Engineer: The site on this DUF4258 domain-containing protein from Thermodesulfobacteriota mixes charged side chains with aromatic rings. How does a nanobody cover the rings while satisfying charges that would otherwise sit in water?

The target: MIEEIRKKVKTGDYRLTLHAFERCVERDISPDELKEVIISGEIIESYPEDKYGPSCLIWGMTERGRILHVQCSLNPIWIITAYDPTLNPEEWDADFKRRQ

The starting nanobody: QVKLEESGGGLVQAGGSLRLSCAASGSVSYIKSMGWFRQAPGKEREFVADISYAFEKPYYADSVKGRFTIYRDNYKNTVYLQMNSLKPEDTAVYYCNAKLEWSRHDYWGQGTQVTVSS

The two are predicted to dock like this:
């Protein structure tokens, strides 16, 4: 699953929803950071029966060491949202991979 | 944290219309969907409608499809439920619901009563 997402992101076969674009601007998350996280990161949650269609949550670290969560849909790949989980540290474990 | 405040409930005759509103406050930039559930006396809370922020796509329970319309104000964190052709079986407390990007827990309003008289 993650390898298919990485292949499509590397070839530009993905889109940002308007919501994701606006949130990334608001949260100072660059397109490069999104790609870095998806390419090097790992799926930490899957939502196969979510009402917006199948999606997953990817944990990753940017080249500068920023931890991000990126939610993306599957087939086609849309970036649904992205955020820095360290801004809500009480919701996550020490690695920011598991919910508390 | 998100606080949800419903309004617009009341008493209406069968065949009539009401519009419910739900205003969100607090950590609203993290909201990924808002919607409505309802609970009639002696029954479990059931899904009515919701709308995702990402795709702005509404989804409806079969029992209300074609009669109810959910939409949101793009400039406010407010969702509306337009309820037309109301039936006595629509009588329930209607609850606003929000899901946040990082939370597994849904947020709920206090509810607003809708009563449809025959």
């Amino acid at each position: 699953m993650i390898e298919e997402i990485r292949k499509k992101v590397k070839t530009g076969d993905y889109r940002l929803t308007l919501h994701a674009f606006e949130r990334c601007v608001e949260r100072d998350i660059s397109p490069d950071e999104l790609k870095e996280v998806i390419i090097s990161g790992e799926i930490i949650e899957s939502y196969p029966e979510d009402k917006y269609g199948p999606s997953c949550l990817i944990w990753g670290m940017t080249e500068r060491g920023r931890i991000l969560h990126v939610q993306c849909s599957l087939n086609p790949i849309w970036i649904i949202t992205a955020y820095d989980p360290t801004l809500n540290p009480e919701e996550w474990d020490a690695d920011f991979k598991r919910r508390q | 944290q998100v606080k949800l405040e419903e309004s617009g409930g009341g008493l209406v005759q069968a065949g009539g219309s009401l519009r419910l509103s739900c205003a969100a406050s607090g950590s609203v930039s993290y909201i990924k969907s808002m919607g409505w559930f309802r609970q009639a006396p002696g029954k479990e809370r059931e899904f009515v409608a919701d709308i995702s922020y990402a795709f702005e796509k509404p989804y409806y329970a079969d029992s209300v499809k074609g009669r109810f319309t959910i939409y949101r104000d793009n400039y406010k964190n407010t969702v509306y439920l337009q309820m037309n052709s109301l039936k006595p079986e629509d009588t329930a407390v209607y609850y606003c619901n929000a899901k946040l990007e990082w939370s597994r827990h849904d947020y709920w309003g206090q509810g607003t009563q809708v009563t449809v008289s025959s």

Analyst: That takes a match of both shape and polarity. All structures and binding changes here are computed, not measured. Numbering runs sequentially along each chain, without an antibody scheme.

Engineer: What does E101W+S103W do in the binder's CDR3?

Analyst: It is predicted to diminish binding sharply, with no reliable pose. The binder's Glu101 had hydrogen-bonded to the target's His19 and Thr81, formed a salt bridge with Arg27 and packed against Tyr83, while Ser103 only grazed target Arg99. Tryptophan cannot replace that salt bridge, but either change could be responsible.

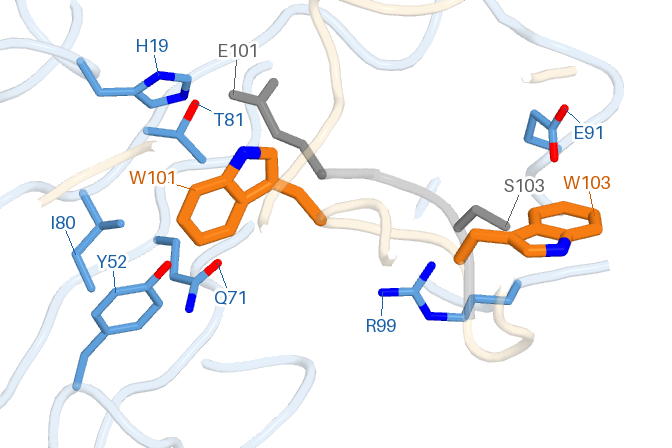
E101W+S103W near target His19, Thr81, Glu91 and Arg99, with old side chains gray, new ones orange and target residues blue. In every panel, a dashed line is a polar contact in that particular model; only those that persist from model to model count as bonds in the text.

Engineer: And K32M+E101L, spanning CDR1 and CDR3?

Analyst: Predicted binding again diminishes steeply, and the pose is uncertain. Binder Lys32 hardly reached target Gln71, so I suspect the loss of Glu101's carboxylate, though the pair cannot settle that.

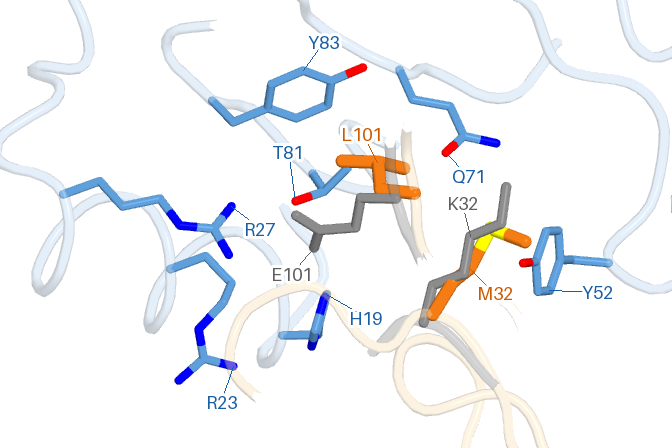
K32M+E101L laid onto the earlier design's pose, near target His19, Arg27, Gln71 and Thr81.

Engineer: How about S52Y+H105R, in CDR2 and CDR3?

Analyst: This pair is predicted to boost binding and becomes the working design. Binder Ser52 rested against the target's own Tyr52. The new tyrosine keeps that contact, adds a backbone hydrogen bond there and reaches target Lys51, although binder Phe55 leaves target Ile80. Position 105 has no steady contact before or after. Fuller packing may help, but the credit belongs to the pair.

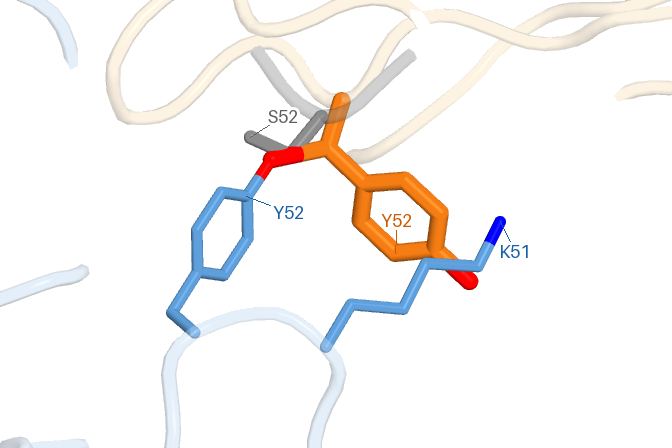
S52Y beside target Lys51 and Tyr52.

Engineer: What happens with W102Y in CDR3?

Analyst: A boost in binding is predicted, so it carries forward. Like tryptophan, tyrosine packs against target Tyr83, Asn88 and Glu91 and keeps a backbone hydrogen bond to Arg99. It adds a hydrogen bond to Asn88, and binder Ser103 gains one to Glu91. A smaller ring with a hydroxyl seems to suit this polar patch.

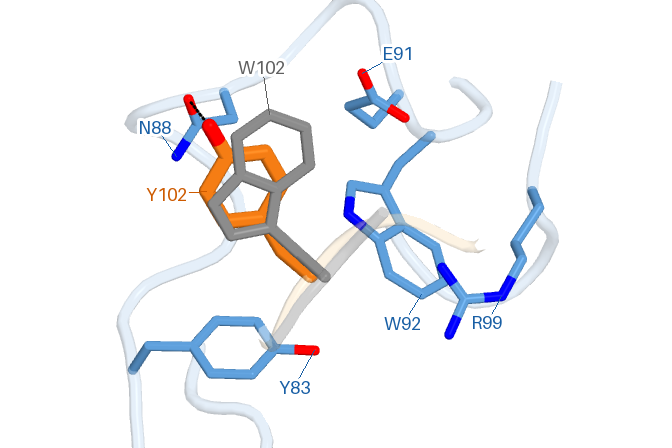
W102Y among target Tyr83, Asn88, Glu91 and Arg99.

Engineer: Suppose we take A54W+E101D, in CDR2 and CDR3?

Analyst: Binding is predicted to diminish greatly. Binder Trp54 spreads over target Thr17, His19, Tyr52 and Ile80, where alanine touched just His19. Asp101 holds target Arg27 and Thr81 but misses His19 and Tyr83. Binder Tyr53 also leaves His19, and Tyr102 loses its Asn88 bond. Aspartate may be too short, or tryptophan may displace its neighbors.

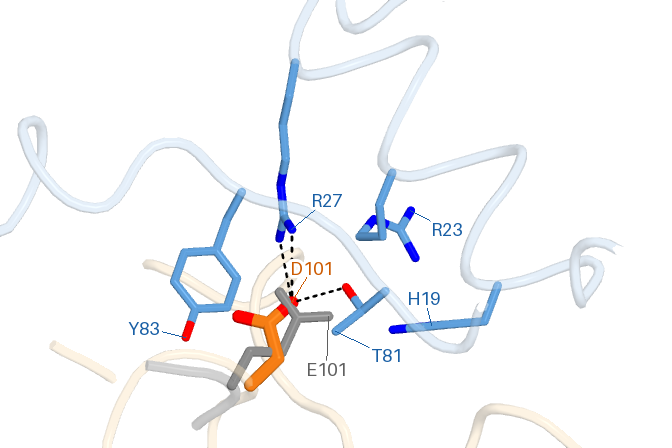
E101D near target His19, Arg27, Thr81 and Tyr83.

Engineer: What about S29R+E101Y, in CDR1 and CDR3?

Analyst: That is predicted to diminish binding severely, leaving no trustworthy pose. Binder Ser29 had a backbone hydrogen bond to target Arg27, which Glu101 also engaged. Tyrosine lacks the charge to pair with that arginine, though the two changes remain entangled.

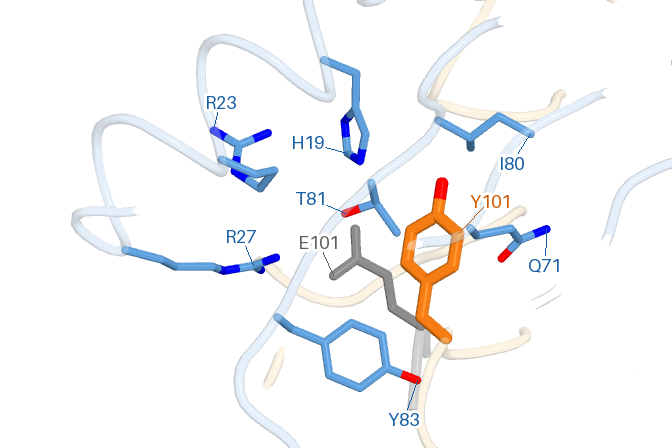
E101Y near target His19, Arg23, Arg27 and Thr81.

Engineer: And S103W by itself?

Analyst: It is predicted to diminish binding. Binder Ser103's hydrogen bond to target Glu91 gives way to packing, and a bulky ring may fit poorly beside that carboxylate.

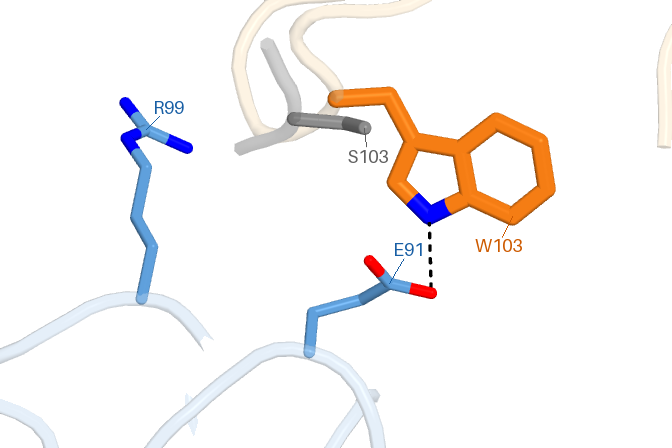
S103W beside target Glu91 and Arg99.

Engineer: What does E101S do alone?

Analyst: The prediction is greatly diminished binding. Serine touches target Tyr83 but loses the links to His19, Arg27 and Thr81. This isolates binder position 101, and together with the other replacements suggests that it needs both glutamate's charge and its reach.

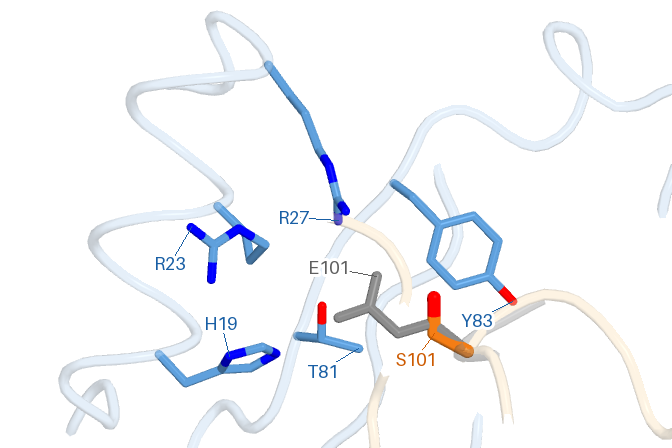
E101S near target His19, Arg27, Thr81 and Tyr83.

Engineer: How does S29T fare in CDR1?

Analyst: Predicted binding is essentially unchanged, so serine stays. Threonine retains the backbone bond to target Arg27 and adds a hydrogen bond to Glu26, which may merely replace one to water.

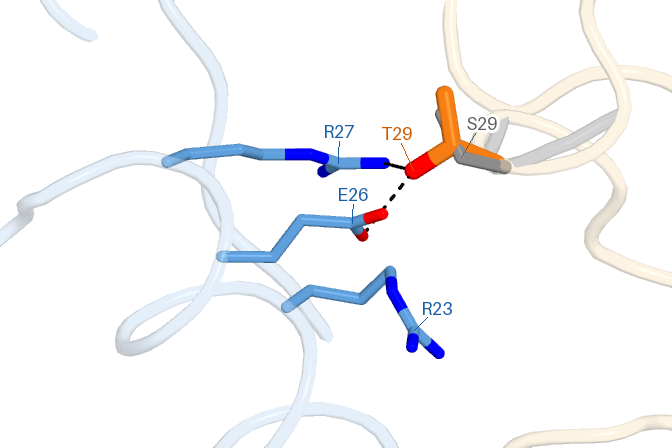
S29T beside target Arg23, Glu26 and Arg27.

Engineer: And E56D in CDR2?

Analyst: This one is predicted to boost binding and joins the working design. Neither acid has a steady target contact. Binder Asp50 gains packing against target Tyr52, and binder Tyr59 shifts there from target Lys51. The loop may settle differently, but direct contacts do not explain the gain.

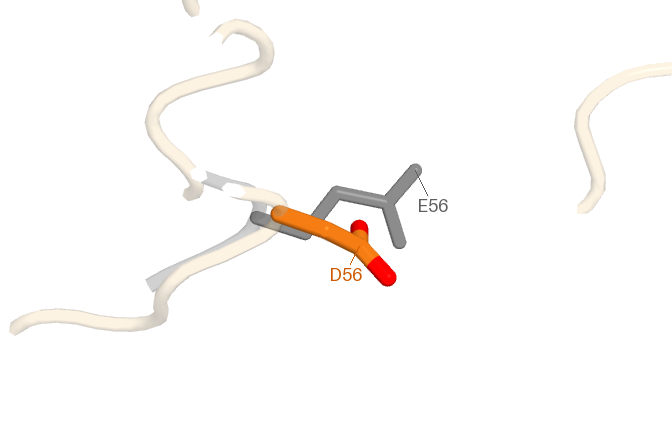
E56D, with no target residue close enough to be drawn.

Engineer: What about S29R without a partner?

Analyst: Binding is predicted to stay about level, and the change is set aside. Arginine keeps the backbone bond to target Arg27, adds one to Arg23 and forms a salt bridge with Glu26. Repulsion from Arg23 may cancel those gains. The earlier S29R+E101Y result now points more toward position 101.

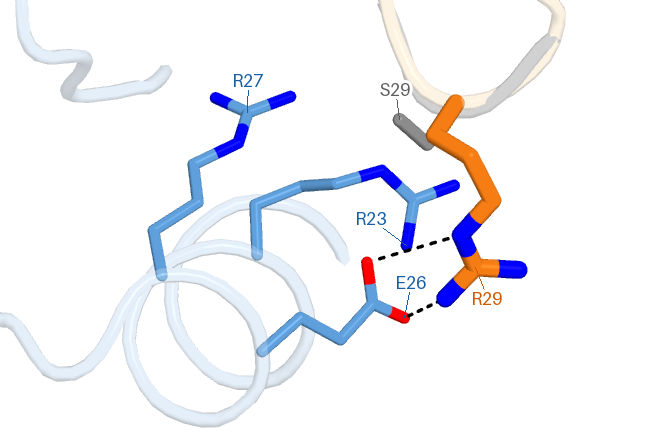
S29R beside target Arg23, Glu26 and Arg27.

Engineer: What if the binder takes Y52V?

Analyst: Diminished binding is predicted. Valine still touches target Tyr52 and also contacts Lys51, as binder Tyr59 now does, but binder Asp50 loses its packing against target Tyr52. The larger ring perhaps supports this cluster better.

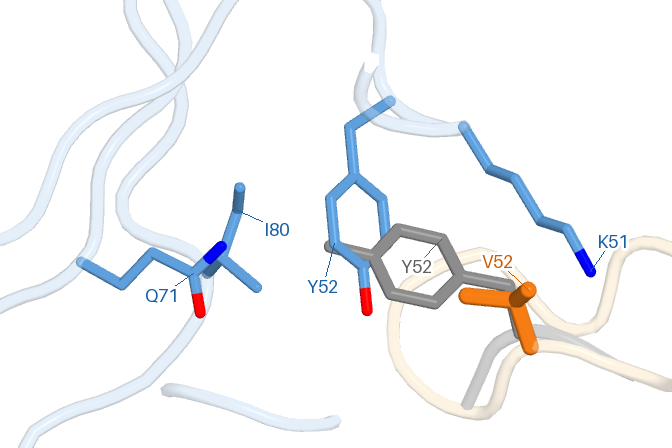
Y52V near target Lys51, Tyr52, Gln71 and Ile80.

Engineer: And F55K, in the same loop?

Analyst: It is predicted to diminish binding drastically. Binder Phe55 lay against target Thr17 and Trp78, whereas lysine leaves both for target Tyr52. Binder Asp50 and Tyr59 lose their hold on that tyrosine, despite new packing by binder Tyr52 and Ala54. A flexible, charged chain is probably a poor substitute for a flat hydrophobic face.

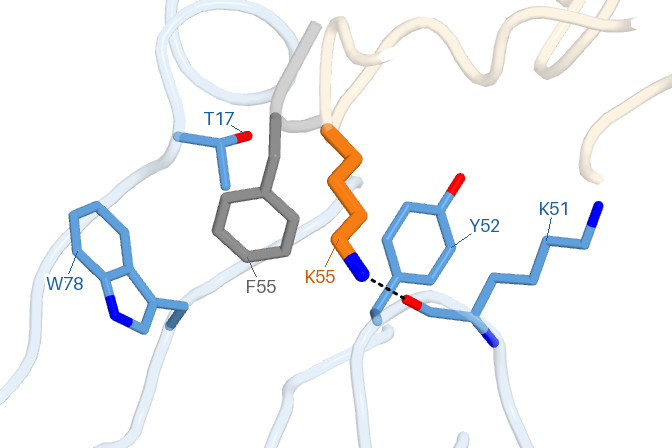
F55K among target Thr17, Lys51, Tyr52 and Trp78.

Engineer: How about Y30W in CDR1?

Analyst: Little difference in binding is predicted, so tyrosine stays. Tryptophan keeps the packing against target Arg27 and extends to Tyr83 and Leu87. The contacts do not show why that extra coverage brings no benefit.

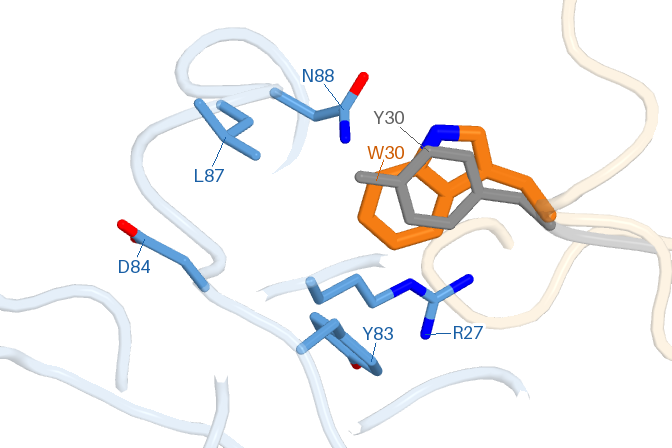
Y30W near target Arg27, Tyr83 and Leu87.

Engineer: What does S29R+K32I do in that loop?

Analyst: The combination is predicted to boost binding and becomes the working design. Binder Arg29 behaves as it did alone, while Ile32 packs against target His19, where lysine had no steady partner. Binder Arg104 trades its salt bridge with target Glu45 for packing on Tyr47, and Ser103 loses its Glu91 bond. Since S29R alone was neutral, isoleucine's nonpolar contact is the likely contributor, though it may depend on the arginine.

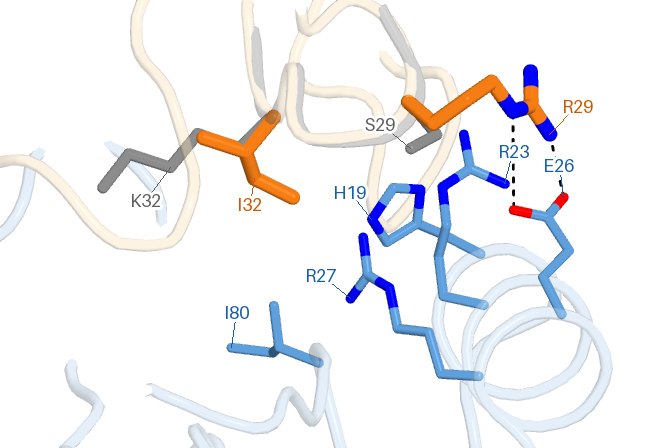
S29R+K32I near target His19, Arg23, Glu26 and Arg27.

Engineer: And S103D in CDR3?

Analyst: Predicted binding holds roughly steady, so the change is not kept. Serine now only brushes target Glu91 and Arg99. Aspartate puts a like charge near Glu91, while binder Arg104 gains a salt bridge with target Asp50, and the two effects may offset each other.

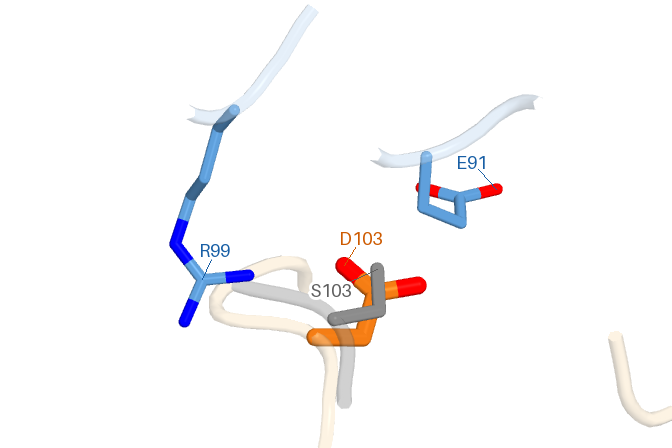
S103D beside target Glu91 and Arg99.

Engineer: Which design comes out best overall?

Analyst: The one carrying S29R+K32I+S52Y+E56D+W102Y+H105R. It is predicted to boost binding greatly over the start, with a confidently modelled interface in which binder Arg105 now forms a salt bridge with target Glu91.

Its sequence: QVKLEESGGGLVQAGGSLRLSCAASGSVRYIISMGWFRQAPGKEREFVADIYYAFDKPYYADSVKGRFTIYRDNYKNTVYLQMNSLKPEDTAVYYCNAKLEYSRRDYWGQGTQVTVSS

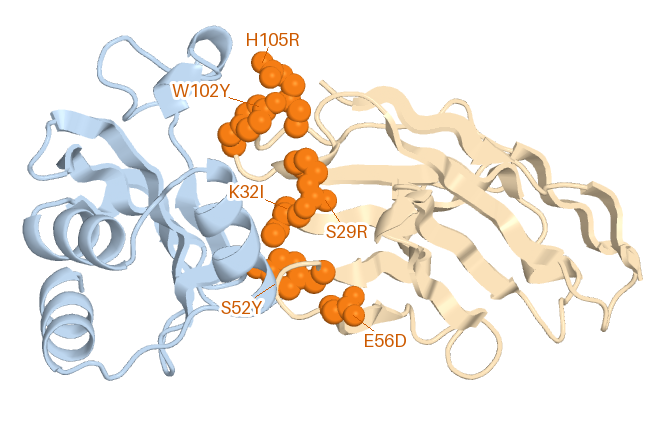
The whole final complex, with the target pale blue, the binder pale orange and side chains that differ from the start as orange spheres.

Engineer: So what does this target want from a binder?

Analyst: The predictions favor Glu101 reaching the target's His19, Arg27 and Thr81, and a hydrophobic ring at binder position 55 against target Thr17 and Trp78. They favor binder Tyr52 and Asp50 around the target's Lys51–Tyr52 loop, and Tyr102 combining packing with a hydrogen bond to target Asn88. Nonpolar Ile32 against target His19, accompanied by Arg29, is also favored, as is Asp56, apparently indirectly. Binder positions 29 and 30 tolerate some variety. The predictions argue against shortening or neutralizing Glu101, putting lysine at 55, shrinking binder Tyr52 to valine, or placing a bulky ring at 103.